# An antibody Fv against a Serratia marcescens DUF1883 protein

The target is the DUF1883 domain-containing protein from Serratia marcescens.

Target sequence: MSHIHSREYMESGSVVSVQCSHQINVLLLDDSNYSAYKSGRSARYYGGFYTRFPVRIGVPHSGYWNVVLALPPGHRANIRYSINVIN

Starting Fv, numbered sequentially along each chain: VH: EVQLLESGGGLVQPGGSLRLSCAASGFSLSSYKMSWVRQAPGKGLEWVSSIYIDEGLSYYADSVKGRFTISRDNSKNTLYLQMNSLRAEDTAVYYCARTQRRRRRRWRLGLVWGQGTTVTVSS VL: QAVLTQPASLSASPGASASLTCTLRSGINVSGYAIYWYQQKPGSPPQYLLRYFSDEHKQQGSGVPSRFSGSKDASANAGILLISGLQSEDEADYYCMITVNFKGVFGGGTKLTVL

This is the structural model for those sequences.
């Protein structure tokens, strides 16, 4: 199952702001947990399933972070979205 | 030329209120995260508050939370710090600072500080 | 327990190098933070020098000479500001800063004297 993915460096105290046209899972993961997520293994993340936007997720420490937008299993839609990092 | 000019400092009694202003020129204040930083006489720097470009995000040092409010007026390109219930330990030079912002994965111009405005809280 | 600790003073000779440390308290790992550095001369506002997270993610302040550089010492849990080729105008107070839980935190500052 595919998902939208954006990886970039973010500083501690940044805020990830996500707009989306559909309710969707919005996750923020470090690299090791994103690797686990892609492999179907248990992964730790910030975020979850959201029905209202914008979604704001705080960046707890500096480093590379992975933002994932994923529809629930068995769902599909043409979605419009934006991912912004507020420093 | 990018400039920040603070004003509104002065002498005030404990328990009093002041509103500091920081007039910005050479850039749109609404496009940057802005901060207040203070320095007590003979002491180091202390972060006071920041306001993000997202209007719903502002944060405060524990020492001022509940007493100080950061805000901005984009039509006047001016940042404010409303200071209530002032205490002697709030005596300091107050600086406003433009912090960096990231726009579409690119960093924009660096941090800029104002000249400072002096607040003295004394009986 | 202070979040950031800097030595109160440091002296070095003209032409030498000074290594200014900014140590994070136990429980806060330097690897997770970009360290911001500021210079302040008497009677003046602070000026931004640079920030350092890693060699891939760092920034020199506008007009700041390349003899100023940032690094980290992971074993000491510290950020480092290196000033090489010291000049008399480098005599100043130096502050480090990080952001923890969306709040800015400054170190206590180091007074650098160039003898």

All structures and outcomes here are computed predictions, and none has been measured.

## The VH loops near target G13 and N87

Round 1 tests VH Y52->Q in CDR-H2, where the tyrosine hydrogen-bonds to the backbone of target G13. The predicted effect on binding is neutral, and the starting design remains the current lead. The glutamine rests against target G13 and the pose shifts. New hydrogen bonds to target S12 and S62 may offset the losses, which include a salt bridge to target R56.

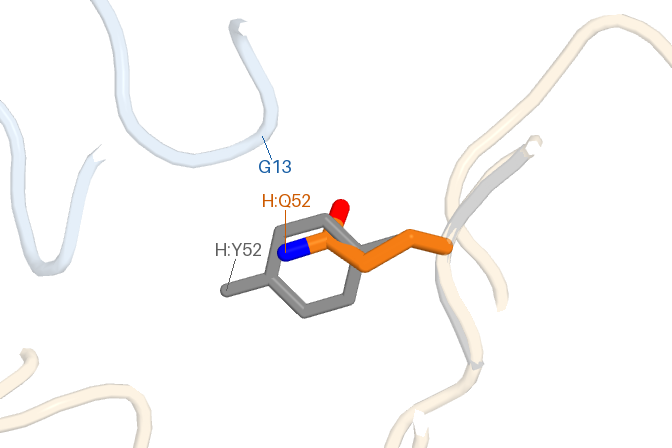
VH Y52->Q beside target G13, with the old binder laid onto the new pose, the old side chain gray, the new one orange and the target blue. Throughout, dashed lines are the polar contacts of just the one model drawn; the text goes by what most predictions agree on, which may be fewer bonds.

Round 2 makes VH R101->Q in CDR-H3, replacing an arginine that only grazes target N87. The prediction shows no real difference, and the mutation is not kept. The glutamine finds no steady partner, which suggests that this position contributes little to recognition.

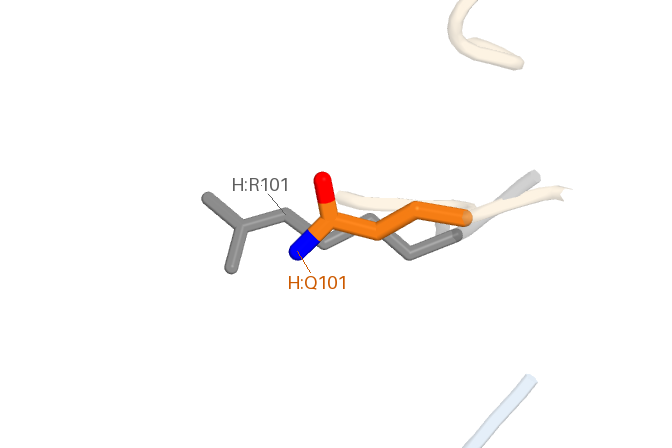
VH R101->Q, with no target residue close enough to be drawn.

## The VL phenylalanines

Round 3 tries VL F53->I in CDR-L2, where the ring lies against target Y9, S62 and G63. With this mutation, the Fv is predicted to bind far more loosely, so the phenylalanine stays. The variant cannot be placed reliably on the target. One possibility is that a β-branched side chain fits poorly where a flat ring lay.

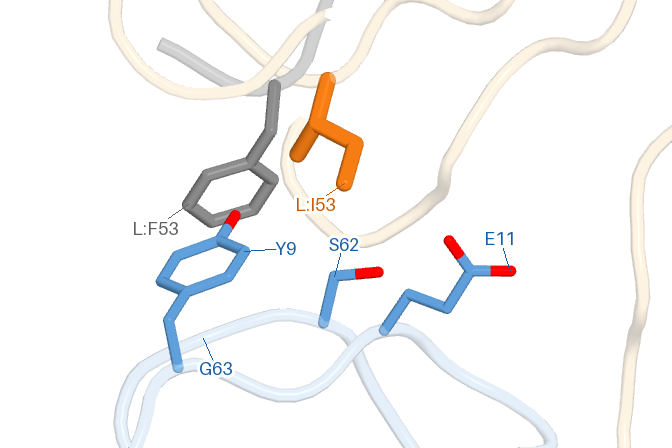
VL F53->I with target Y9, E11, S62 and G63.

Round 4 tests VL F102->I in CDR-L3, whose ring touches target G13 and G58. On its own, the mutation appears strongly to disfavor binding in the model, and it is dropped. Again, no dependable pose emerges. Glycines leave their backbone exposed, and a ring may cover such a surface better than isoleucine can.

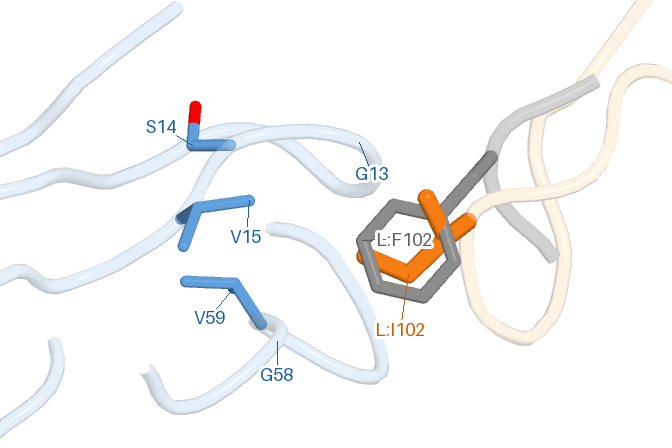
VL F102->I with target G13, S14, V15, G58 and V59.

## Basic VH side chains near target E8 and N87

Round 5 introduces VH R102->Y in CDR-H3. The arginine forms a salt bridge with target E8 and a hydrogen bond to the backbone of target Y9. The computed call is neutral, and the current lead stands. The tyrosine instead hydrogen-bonds through its own backbone to target N87, apparently an even exchange.

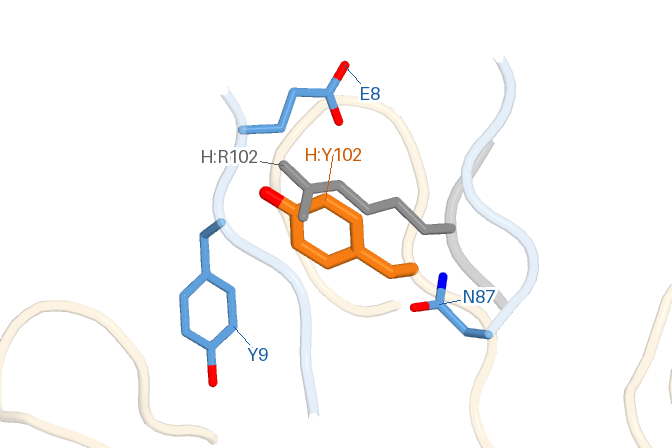
VH R102->Y with target E8, Y9 and N87.

Round 6 makes VH K33->R in CDR-H1, where the lysine leans on target N87. Predicted binding is better, and the variant becomes the current lead. The arginine keeps that contact, while VH Y52 gains packing against target G13. Since the charge is unchanged, the benefit may come from the broader guanidinium group helping to seat its neighbors.

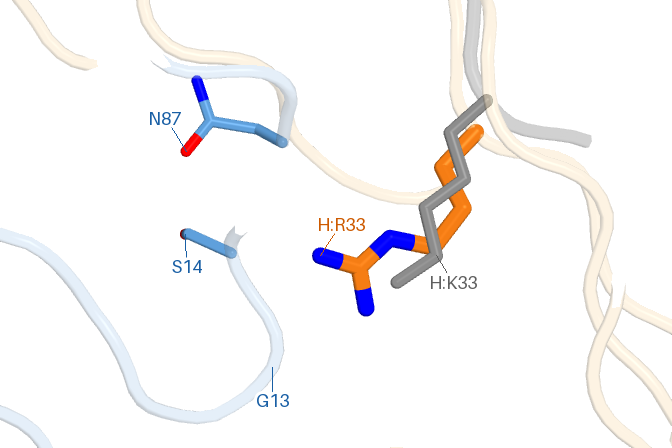
VH K33->R with target G13, S14 and N87.

## Around the target's glycine patch

Round 7 tries VL F102->Y, adding a hydroxyl to the ring that covers target G13 and G58. The resulting Fv is expected to bind more loosely and is set aside. The tyrosine touches target G58 and hydrogen-bonds to its backbone, but loses the packing on target G13. Satisfying the hydroxyl may draw the ring away from a better position.

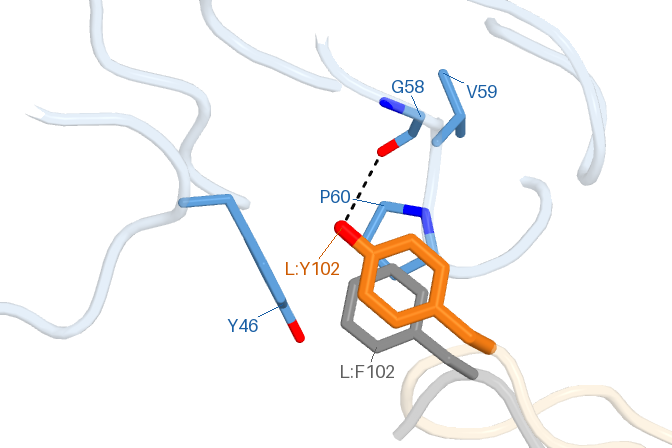
VL F102->Y with target Y46, G58, V59 and P60, the old binder overlaid on the new pose.

Round 8 tests VH Y52->L. In the current lead, this tyrosine hydrogen-bonds to the backbone of target G13 and nestles against target G13, I86 and N87. Taken alone, the mutation is predicted to disfavor binding, and it is not kept. Leucine only brushes target G13. Given that glutamine is tolerated in round 1, reach and polarity may matter here, although the two backgrounds differ.

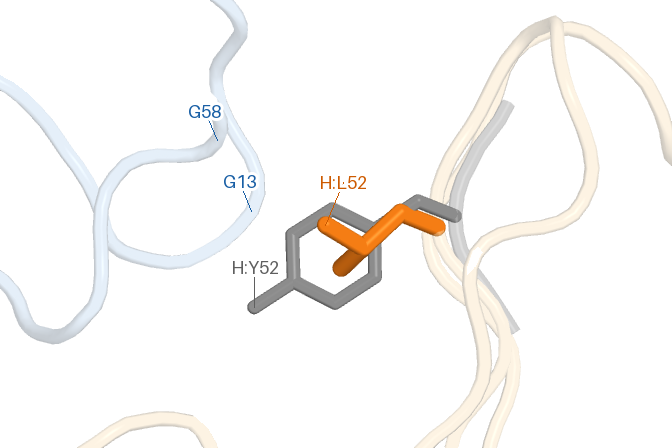
VH Y52->L with target G13 and G58, the old binder overlaid on the new pose.

## The CDR-H1 and CDR-H2 flank

Round 9 introduces VH S31->I at a CDR-H1 position with no lasting target contact. The computed effect on binding is unfavorable, so the serine stays. Isoleucine has no steady partner either, yet VH R33 loses its packing on target N87, and VH Y52 loses target I86 and N87. The effect seems indirect, perhaps because a bulkier residue disturbs the loop.

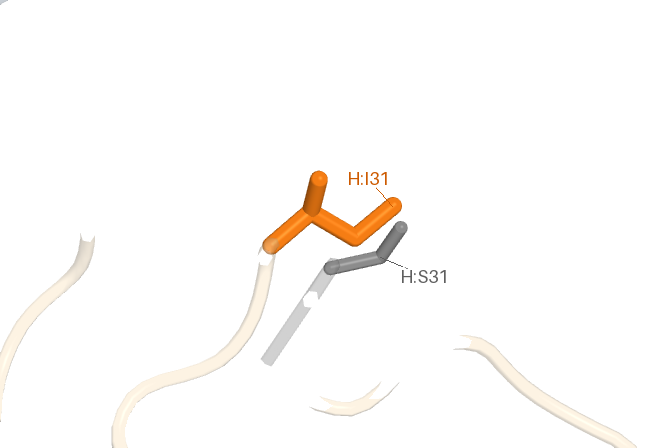
VH S31->I, with the old binder overlaid on the new pose and no target residue near enough to be drawn.

Round 10 makes VH L57->Y in CDR-H2, where the leucine sits against target V15 and R56. Predicted binding is far worse, and the current lead is unchanged. The tyrosine scarcely meets either residue, and VH R33 and VH Y52 lose the same contacts as in round 9. The larger, rigid ring probably cannot settle into the space that suits leucine.

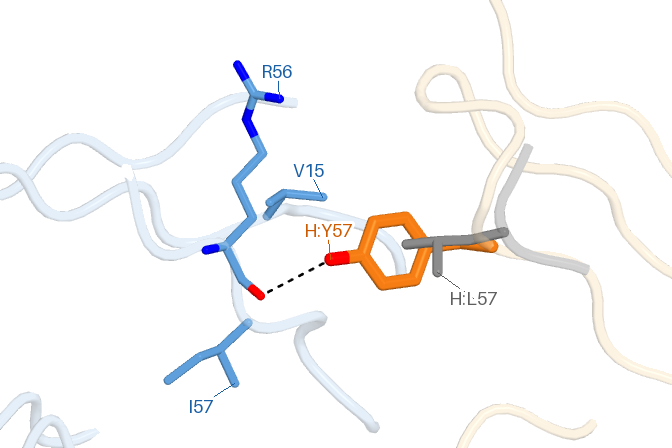
VH L57->Y with target V15, R56 and I57, the old binder overlaid on the new pose.

## VL against the target's loops

Round 11 tries VL G32->R in CDR-L1. The glycine shares a backbone-to-backbone hydrogen bond with target S62. With arginine in place, the Fv is predicted to bind more tightly, and the mutation joins VH K33->R in the current lead. The backbone bond survives, and the new side chain lies against target H61. The gain likely comes from covering more surface while preserving the existing bond.

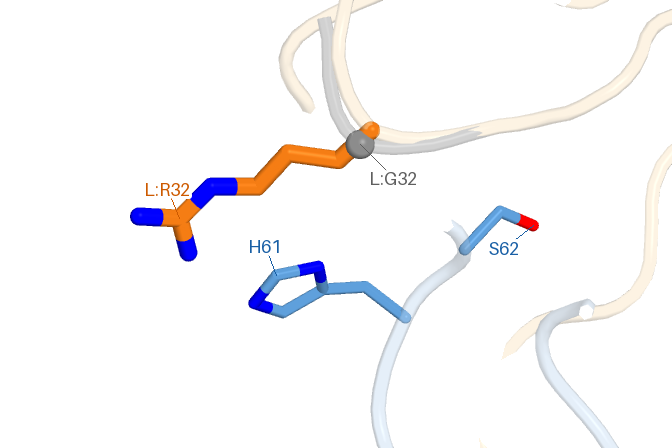
VL G32->R with target H61 and S62.

Round 12 tests VL R51->Y, at a framework position that forms a salt bridge with target E11. By itself, the mutation is predicted to weaken binding greatly, and it is discarded. The tyrosine makes only glancing contact with that glutamate. Several binder residues surround target E11, so leaving its carboxylate without the countercharge is plausibly costly.

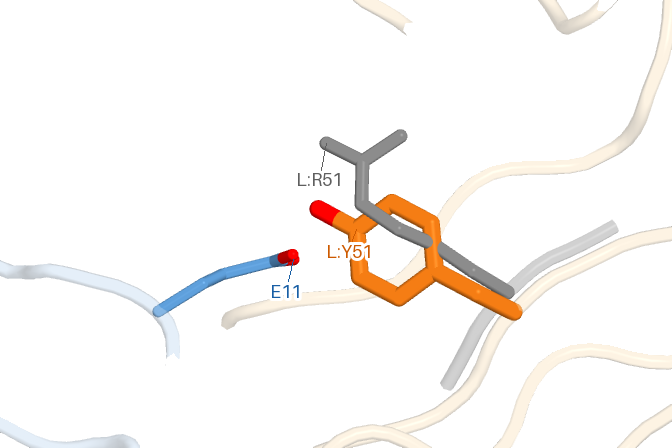
VL R51->Y with target E11.

## CDR-L3 beside target S12 and G13

Round 13 introduces VL F102->L, replacing the ring over target G13 and G58. The modelled effect on binding is unfavorable, and phenylalanine is retained. Leucine still touches both glycines, and VL T99 gains contact with target G13, so the contacts alone do not explain the result. Together with rounds 4 and 7, it suggests a preference for a flat, wholly nonpolar ring.

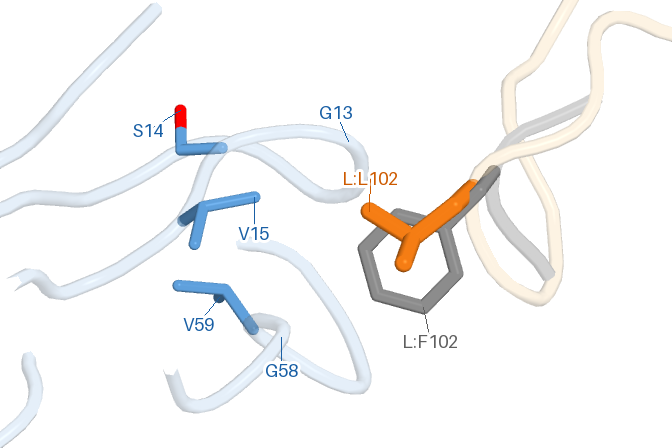
VL F102->L with target G13, S14, V15, G58 and V59.

Round 14 makes VL V100->T, where the valine just skims target S12. Predicted binding is about the same, and the valine stays. Threonine, similar in shape but polar, makes equally little contact. A hydrogen bond appears elsewhere, between VH R105 and target S6, without evident benefit.

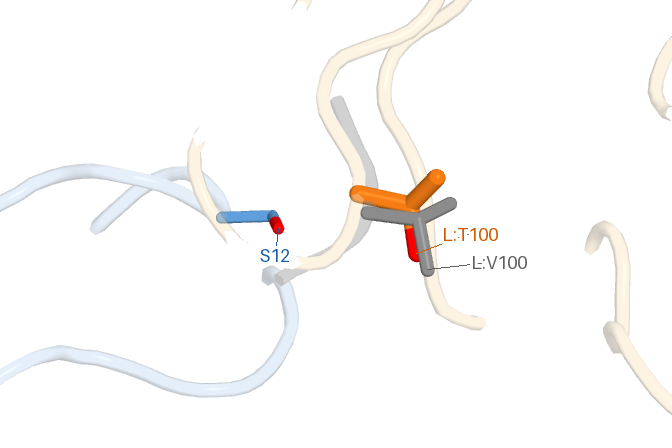
VL V100->T with target S12.

## Around target Y9

Round 15 tries VH R102->Y again, now in a current lead whose arginine hydrogen-bonds to the backbone of target Y9. The variant is expected to bind as before and is not adopted. As in round 5, the tyrosine's backbone bonds to target N87, so one polar contact again seems to substitute for another.

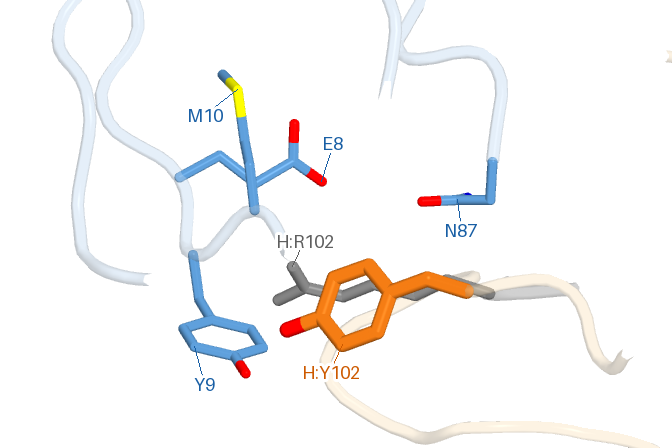
VH R102->Y with target E8, Y9, M10 and N87.

Round 16 tests VL F53->L, at the ring that spans target Y9, S62 and G63. In isolation, the mutation appears to disfavor modelled binding strongly, and it is dropped. Leucine still meets target Y9 and S62 but loses G63. Since isoleucine also fares badly, hydrophobicity alone seems insufficient, and the ring's breadth probably matters.

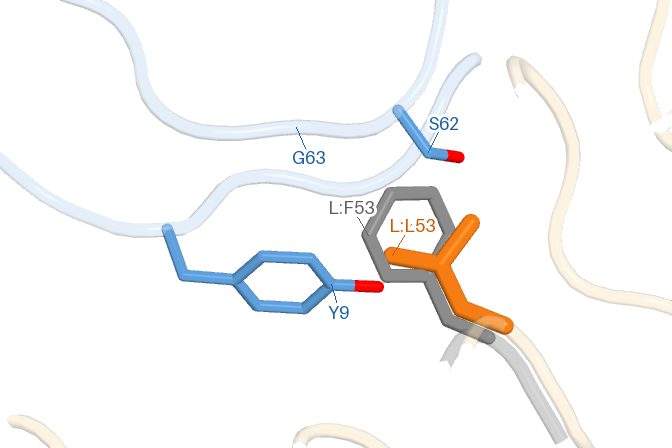
VL F53->L with target Y9, S62 and G63.

Round 17 introduces VH W107->Y in CDR-H3, where the tryptophan rests on target E11. The predicted effect on binding is favorable, and the variant becomes the current lead. The tyrosine contacts target Y9, M10, E11 and N87, and hydrogen-bonds to target S14 and the E11 backbone. Nearby, VH Q100 gains a backbone hydrogen bond to target N87, VH R102 meets target V85, and VH R105 meets target E8. The smaller ring may let the whole loop settle closer.

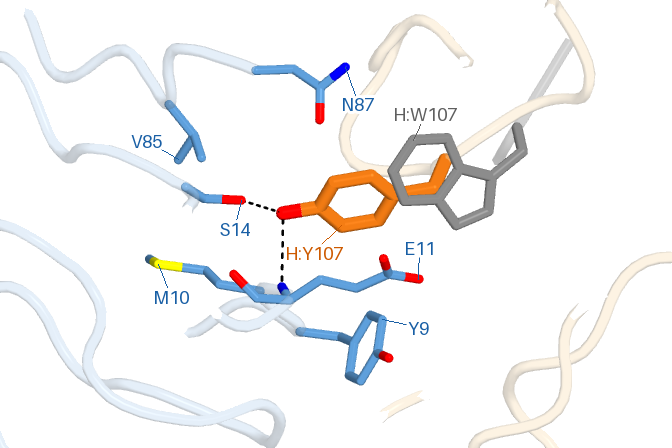
VH W107->Y with target Y9, M10, E11, S14, V85 and N87.

## The interface as a whole

The best design carries VH K33->R, VL G32->R and VH W107->Y. It is predicted to bind far better than the starting Fv, and its interface is modelled with confidence.

Final Fv: VH: EVQLLESGGGLVQPGGSLRLSCAASGFSLSSYRMSWVRQAPGKGLEWVSSIYIDEGLSYYADSVKGRFTISRDNSKNTLYLQMNSLRAEDTAVYYCARTQRRRRRRYRLGLVWGQGTTVTVSS VL: QAVLTQPASLSASPGASASLTCTLRSGINVSRYAIYWYQQKPGSPPQYLLRYFSDEHKQQGSGVPSRFSGSKDASANAGILLISGLQSEDEADYYCMITVNFKGVFGGGTKLTVL

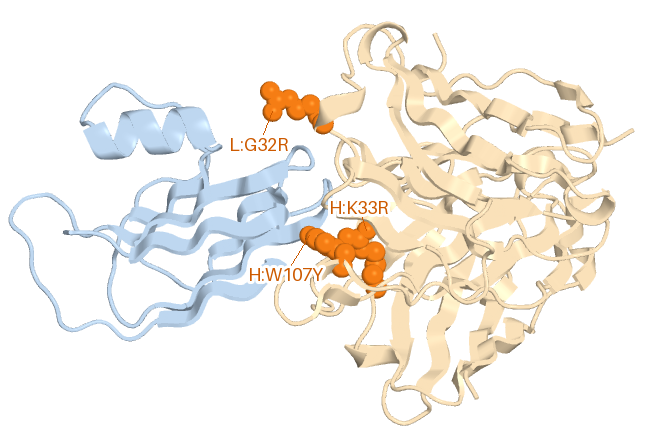
The final complex, with the target pale blue, the binder pale orange and the side chains that differ from the start as orange spheres.

On VL, the predictions favor phenylalanine at positions 53 and 102, each covering a glycine-containing surface, and arginine at position 51 to pair with target E11. Arginine at VL 32 adds contact with target H61 while keeping the backbone bond to target S62.

On VH, they favor arginine at position 33 against target N87, tyrosine at position 52 to reach the backbone of target G13, and a compact leucine at position 57 against target V15 and R56. At VH 107, tyrosine is preferred to tryptophan, combining broad packing with hydrogen bonds. VH 101, VH 102 and VL 100 tolerate the mutations tried.

The predictions argue against aliphatic replacements for the rings at VL 53, VL 102 and VH 52, an added hydroxyl at VL 102, and removal of the charge at VL 51. They also discourage extra bulk at VH 57, and even at VH 31, which has no steady contact with the target.